The target is the HicA protein from Microbacteriaceae.

Target sequence: MTDATEPLHVSQHHRTTLEHIERHPTTHNLEWNDVIGLLDEIADVREEHDGKFVVKLGEGRIVLTKPKHKDVDEQMVLDLRHLLHNAGYNSEKK

Starting binder sequence: SRRVRRLIRRVNKLLDEIDNLDDILIAKLGKDDPEVQEFLKEAKHIIRANNRTAFDFDRGRISAEEAERILIELIIKSKKLIRRQKKLIKKLN

Co-folded model of the target and the binder:
């Protein structure tokens, strides 16, 4: 079956971040500020009183905690990859 | 539906133009300028609505008729935003 779905829009400023989230092997150099920038553009992001971030995208929902360091950990990258993939975001055409 | 996909493509093209015009305004006024911030916020709302509509339609969650109605509204909103961006750019030379 031919895929006729139109790609979802991500601005040029955040496309690199999307590519990094989807890259294999899983990156260790993804910064929190870049993640939040991307999510703030395409998702519903709400910061809770306890410092957690509730992110709703497509039918998915995830809760993120700002890391102690500027880089996000590998588990967060995997969680973001699943959230984005299930919401139809794809940086590669294969 | 062919029509829904065509409308999504039209919104995507308008969003590309909005993105380019935002870059020009940021260069002239700075990212923190209140009017630039308002344009970025409006663009964000259009992006989210377009992407959600495309997702819901692809998954069968909304009808072609409902998707078309939403996308036509987004085309109108996108064109109005572009006119406002161009007007400001012309004012600044």
């Amino acid at each position: 079956m031919t895929d006729a779905t139109e790609p979802l829009h991500v601005s040029q400023h955040h496309r690199t971040t999307l590519e990094h989230i989807e890259r294999h092997p899983t990156t260790h150099n993804l910064e929190w500020n870049d993640v939040i920038g991307l999510l703030d553009e395409i998702a519903d992001v709400r910061e809770e009183h306890d410092g957690k971030f509730v992110v709703k995208l497509g039918e998915g929902r995830i809760v993120l905690t700002k890391p102690k360091h500027k880089d996000v950990d590998e588990q967060m990258v995997l969680d973001l990859r699943h959230l984005l993939h299930n919401a139809g975001y794809n940086s590669e055409k294969k | 539906s062919r029509r829904v996909r065509r409308l999504i493509r039209r919104v995507n093209k308008l969003l590309d133009e909005i993105d380019n015009l935002d870059d020009i305004l940021i260069a002239k006024l700075g990212k923190d300028d209140p009017e630039v911030q308002e344009f970025l916020k409006e663009a964000k709302h259009i992006i989210r609505a377009n992407n959600r509509t495309a997702f819901d339609f692809d998954r069968g969650r909304i009808s072609a008729e409902e998707a078309e109605r939403i996308l036509i509204e987004l085309i109108i909103k996108s064109k109005k935003l572009i006119r406002r961006q161009k007007k400001l750019i012309k004012k600044l030379n």

Every structure and outcome here is a computed prediction, not a measurement.

What do the binder mutations N12H, D23S, N51L and F55I together do to the interaction with the target? They are predicted to loosen it greatly, so the starting design remains the template for further mutations. In the template, binder N12 hydrogen-bonds to the backbone of target P7, and binder N51 to target Y89 and the H9 backbone. Binder F55 rests against target G58, E59 and A87, while binder D23 grazes target H13. The variant has no reliable placement. Leucine cannot make the side-chain hydrogen bonds of N51, a plausible cost, though no single mutation can be blamed.

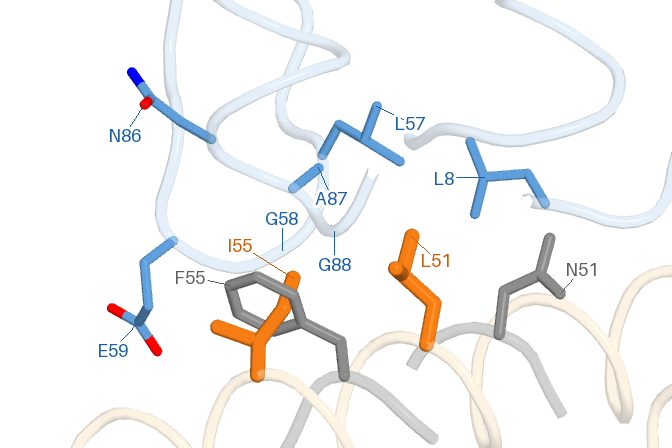
N51L and F55I, with old side chains in gray, new ones in orange, and target residues including L8, G58, E59 and A87 in blue. Here and below, any dashes link polar atoms that lie close in one sampled model; some don't hold up in repeat predictions, and the text doesn't count them.

Does the L15N variant lose affinity for the target? Yes, predicted affinity falls, and leucine stays. Binder L15, on the first helix, lies against target H9. With asparagine there, the binder's position becomes uncertain. A polar amide probably covers the histidine ring less well than leucine does.

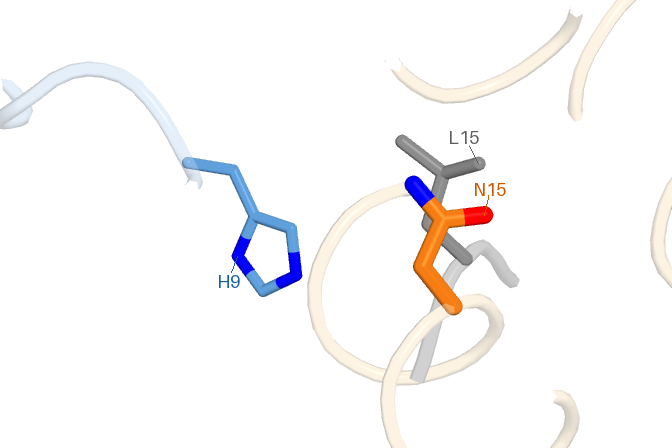
L15N beside target H9.

Does I47R strengthen the binder's hold on the target? Yes, modelled binding is much stronger, and this variant becomes the template. On the second helix, binder I47 touches target H9 and E41. Arginine keeps those contacts while adding a hydrogen bond to H9 and a salt bridge with E41. Binder N12 and D16 also gain hydrogen bonds to target H9. Arginine seems to suit this spot because its long stem preserves the packing while its charged tip reaches polar partners.

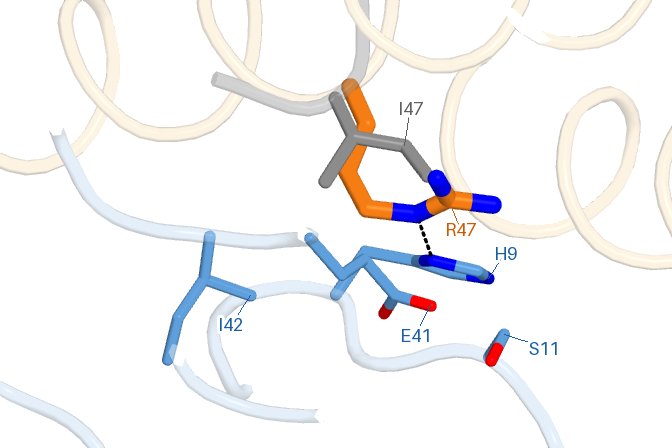
I47R among target H9, S11, E41 and I42.

What does D19N do to the interaction? It loosens the predicted interaction sharply and is not kept. Binder D19, on the first helix, only brushes target H9 and S11, yet the variant cannot be placed with confidence. Asparagine has nearly the same shape, so the negative charge may matter, but such light contacts do not explain the loss.

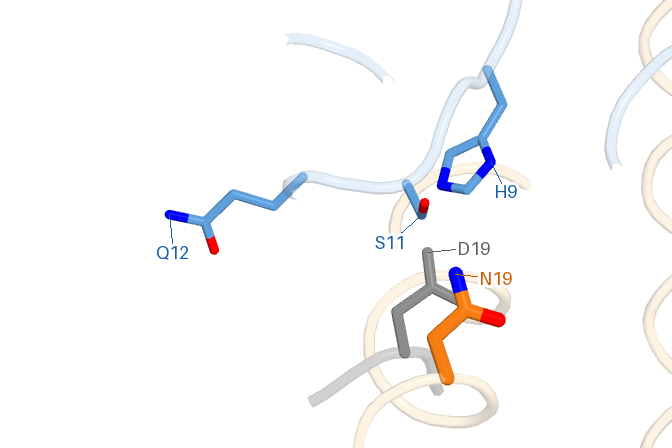
D19N near target H9, S11 and Q12.

Does the L15Q variant lose affinity? Yes, computed affinity drops steeply, and the template is unchanged. Glutamine still lies against target H9, as leucine does, so contact alone is evidently not enough. Together with L15N, this suggests that the position needs a nonpolar surface.

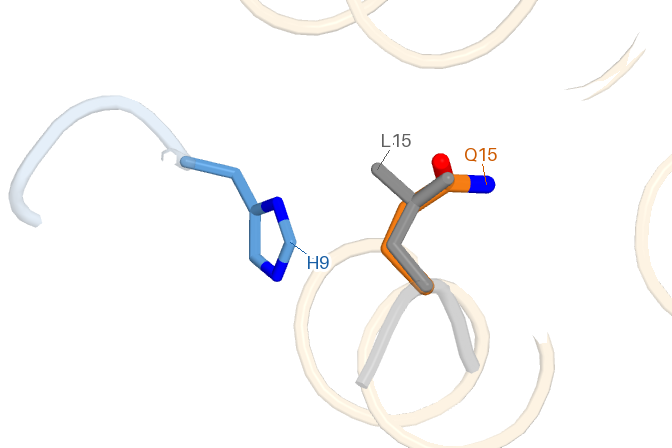
L15Q next to target H9.

Does D58N strengthen the binder's grip? No, predicted binding stays roughly level, and the mutation is not carried forward. Binder D58, late in the second helix, skims target T2 and T5, whereas asparagine makes no lasting contact. Elsewhere, binder R59 gains a salt bridge with target E59, and binder N12 loses a backbone hydrogen bond to target H9. The charge at position 58 appears dispensable.

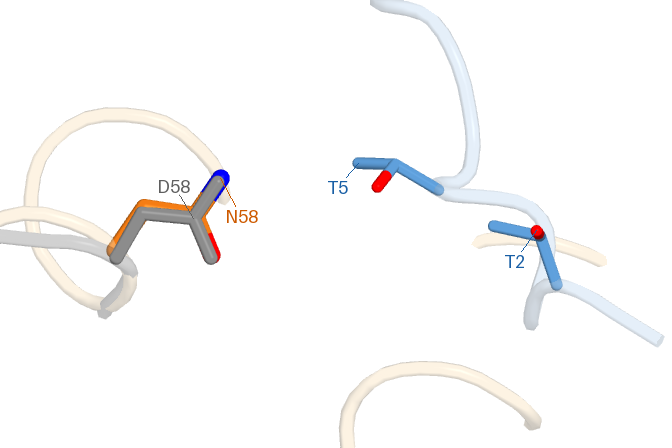
D58N with target T2 and T5.

What does F55Y do to the interaction with the target? Nothing notable: the modelled interaction holds, and the template keeps phenylalanine. Binder F55, on the second helix, leans on target E59 and A87. Tyrosine retains the A87 contact, while the backbone hydrogen bond between binder N12 and target H9 disappears. This patch seems to accept either aromatic ring, with no benefit from the hydroxyl.

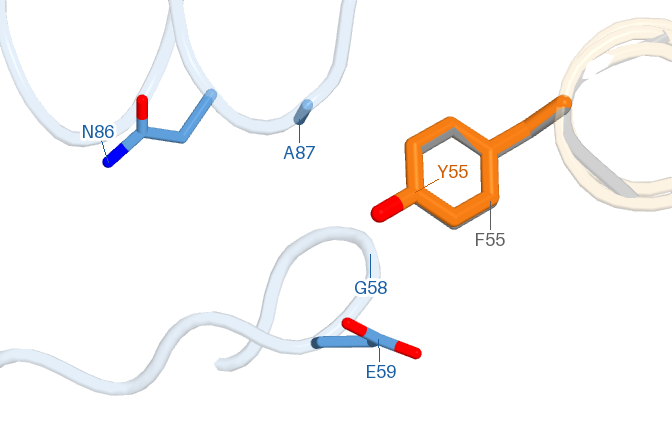
F55Y facing target G58, E59, N86 and A87.

Does the K44Y variant lose affinity for the target? No, it gains predicted affinity and becomes the template. Binder K44, on the second helix, forms a salt bridge with target D40 and a hydrogen bond to its backbone. Tyrosine instead lies against target E41 and hydrogen-bonds to the A43 backbone. Nearby, binder R48 gains a hydrogen bond to the backbone of target I42 and packing against A43. A ring with a polar tip may be worth more here than a flexible salt bridge that competes with water.

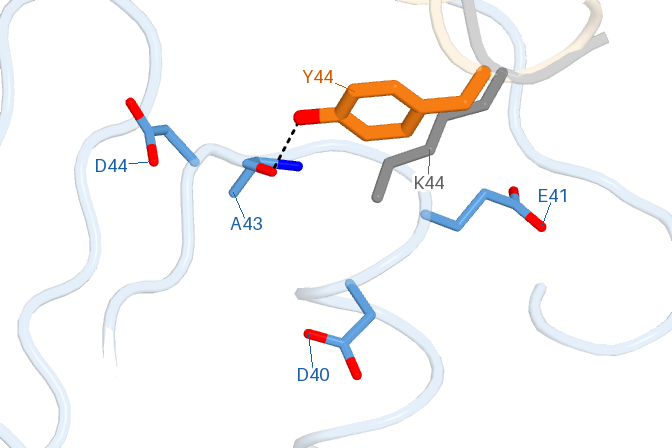
K44Y alongside target D40, E41, A43 and D44.

Do D19E, Y44K, R47F and F55Y together strengthen the binder's hold? No, binding is predicted to be far weaker, and the template stands. Binder E19 reaches further than aspartate, hydrogen-bonding to target Q12 and H13, and binder Y55 stays against target G58 and A87. However, binder K44 only grazes target D40, and binder F47, though it touches target H9, V10, E41 and I42, lacks arginine's hydrogen bond and salt bridge. Binder N12 also loses its bond to target P7. Giving up Y44 and R47 probably outweighs the new contacts, although the effects cannot be separated.

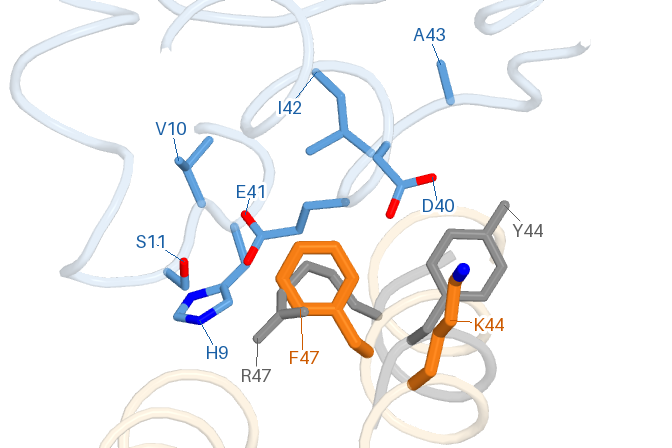
R47F and Y44K with target residues including H9, D40, E41 and A43.

What does L15S do to the interaction? It loosens the computed interaction greatly, so leucine stays again. Where leucine covers target H9, serine leaves the binder without a dependable bound position. Being small and polar, it probably offers the ring little surface, in line with the asparagine and glutamine results.

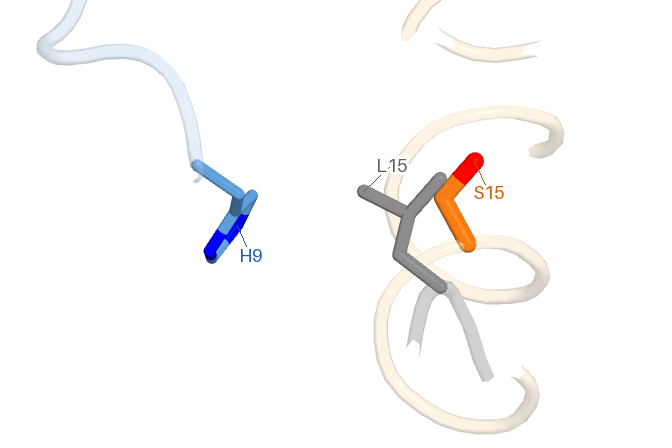
L15S beside target H9.

Does the K79R variant lose affinity? No, predicted affinity is preserved, though the mutation is not adopted. Binder position 79 is on the third helix, and neither lysine nor arginine makes a persistent contact with the target. A swap that keeps the charge away from the interface would be expected to matter little.

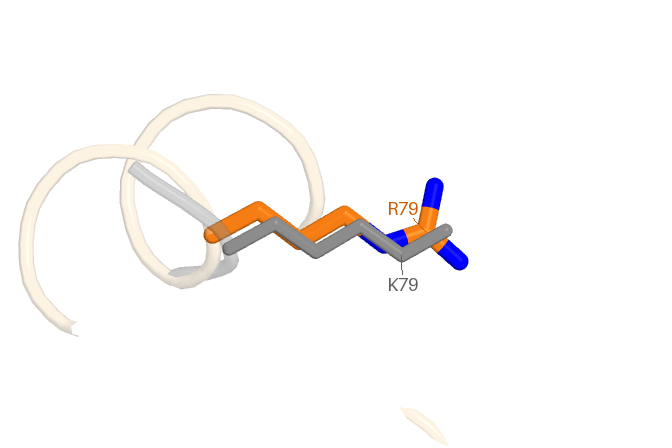
K79R, with no target residue close enough to be drawn.

Do R9Y, N20D, D58N and R61K together strengthen the hold on the target? Yes, modelled binding is stronger, and all four enter the template. On the first helix, binder Y9 keeps arginine's packing against target E6 without the salt bridge, and position 20 has no steady contact before or after. Binder N58 eases away from target T5. In the following loop, binder K61 only brushes target E59, where arginine forms a salt bridge. These changes are mostly losses, so the contacts do not explain the gain, and no one mutation earns the credit.

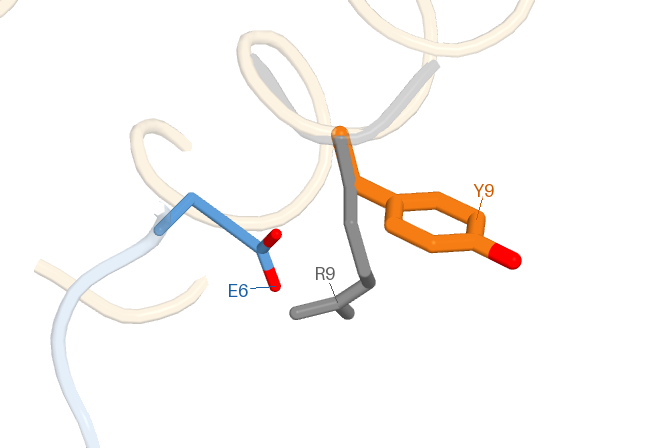
R9Y next to target E6.

What does R47I do to the interaction? It loosens the predicted interaction severely, and arginine is retained. Isoleucine still touches target H9 and E41, but the hydrogen bond and salt bridge vanish. Binder N12 and D16 lose their bonds to target H9 too, and a new one from binder D19 does not make up the difference. This mirrors I47R and suggests that arginine supports a wider network around the histidine.

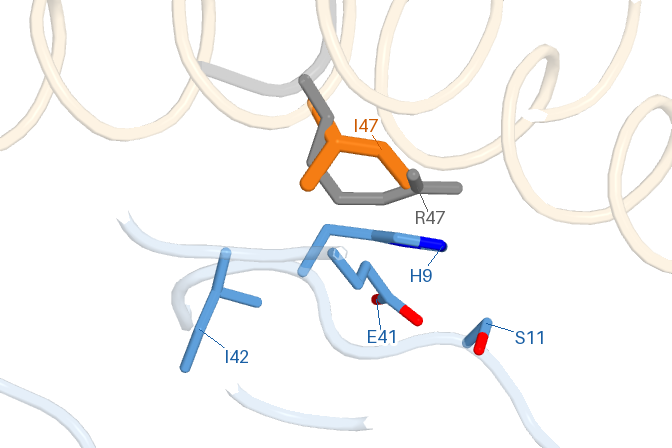
R47I among target H9, S11, E41 and I42.

Does the variant with R5E, Y44K, N51R and F55R lose affinity? Yes, it is predicted to lose a great deal and is set aside. Binder R5 only skims target A4, T5 and E6, but the other positions are well engaged: Y44 with target E41 and A43, N51 with target L8, H9 and Y89, and F55 with target G58 and A87. No trustworthy arrangement emerges for the variant. Arginine may be too long to reproduce the hydrogen bonds of N51, though any of the mutations could contribute.

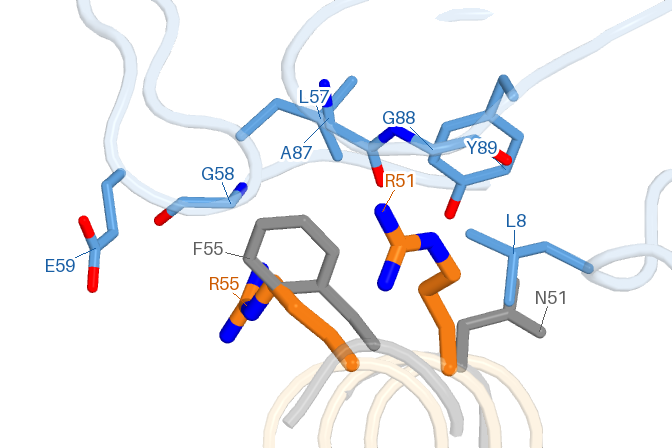
N51R and F55R, with the variant laid onto the template's pose, near target residues including L8, E59, A87 and Y89.

Does D16L strengthen the binder's grip? No, computed binding is much weaker, and aspartate stays. Binder D16, on the first helix, hydrogen-bonds to target H9. With leucine, the binder sits differently on the target, and the new side chain just reaches target R46. Leucine cannot replace the carboxylate as a hydrogen-bond partner, and that bond may help set the binder's orientation.

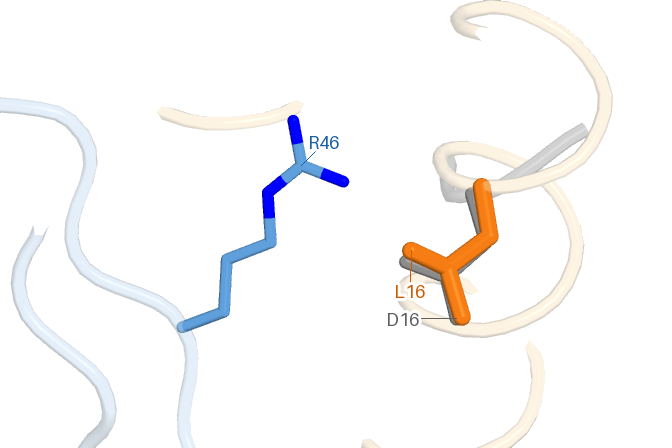
D16L near target R46, with the template binder laid onto the variant's pose.

What do Y44Q, A54I, F55Y and K61R together do to the interaction? They loosen the modelled interaction greatly, and none is kept. Binder I54 meets target L8 more fully than alanine does, binder Y55 hydrogen-bonds to the backbone of target E59, and binder R61 forms a salt bridge with that glutamate. Meanwhile, binder Q44 trades tyrosine's contacts for a bond to the target D40 backbone, binder R48 loses its packing against target I42 and A43, and binder N12 loses its backbone bond to target H9. The losses around position 44 may dominate, but this variant does not isolate them.

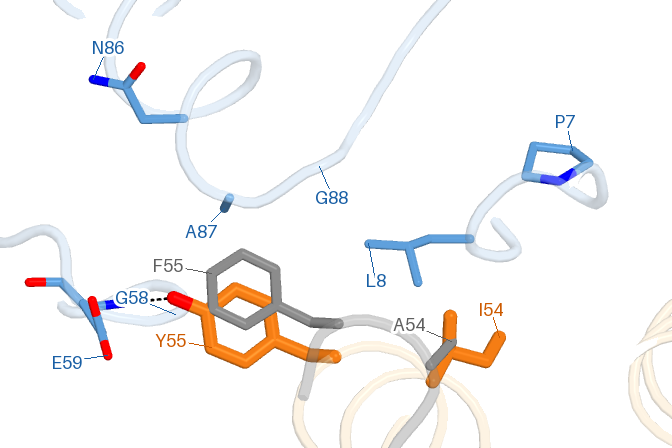
F55Y and A54I with target residues including L8, G58, E59 and A87.

The best design overall carries R9Y, N20D, K44Y, I47R, D58N and R61K, and is predicted to bind far better than the starting design, with a confidently modelled interface.

Final binder sequence: SRRVRRLIYRVNKLLDEIDDLDDILIAKLGKDDPEVQEFLKEAYHIRRANNRTAFDFNRGKISAEEAERILIELIIKSKKLIRRQKKLIKKLN

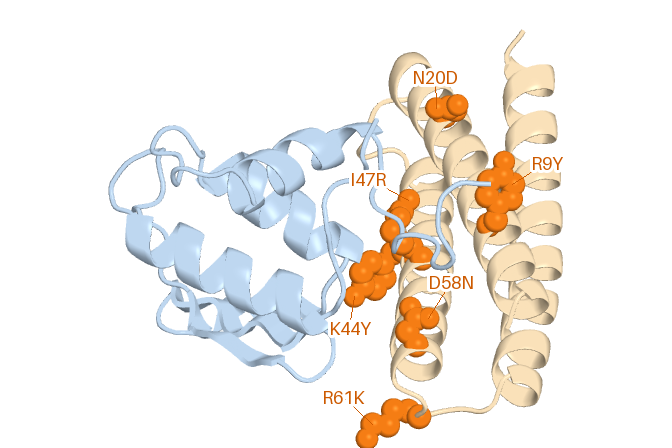
The whole final complex, with the target in pale blue, the binder in pale orange and the side chains that differ from the start as orange spheres.

The predictions favor a binder whose first two helices surround target H9 with both nonpolar and polar partners. The clearest preference is for arginine at binder position 47, linking target H9 and E41. Leucine at 15 supplies nonpolar contact with the histidine, and aspartate at 16 supplies a hydrogen bond. Aspartate is also preferred to asparagine at 19, for less obvious reasons. At 44, tyrosine does better than lysine, working beside binder R48 along target E41 to A43.

Binder N12 and N51 hydrogen-bond to the target backbone and look worth keeping, although they are changed only in combinations. Position 55 accepts phenylalanine or tyrosine against target A87, and conservative swaps at 58 and 79 matter little. The mutations at 9, 20 and 61 are supported only as a group with D58N. The predictions argue against polar side chains at 15, nonpolar ones at 16 or 47, and adding contacts elsewhere at the expense of the network around target H9 and E41.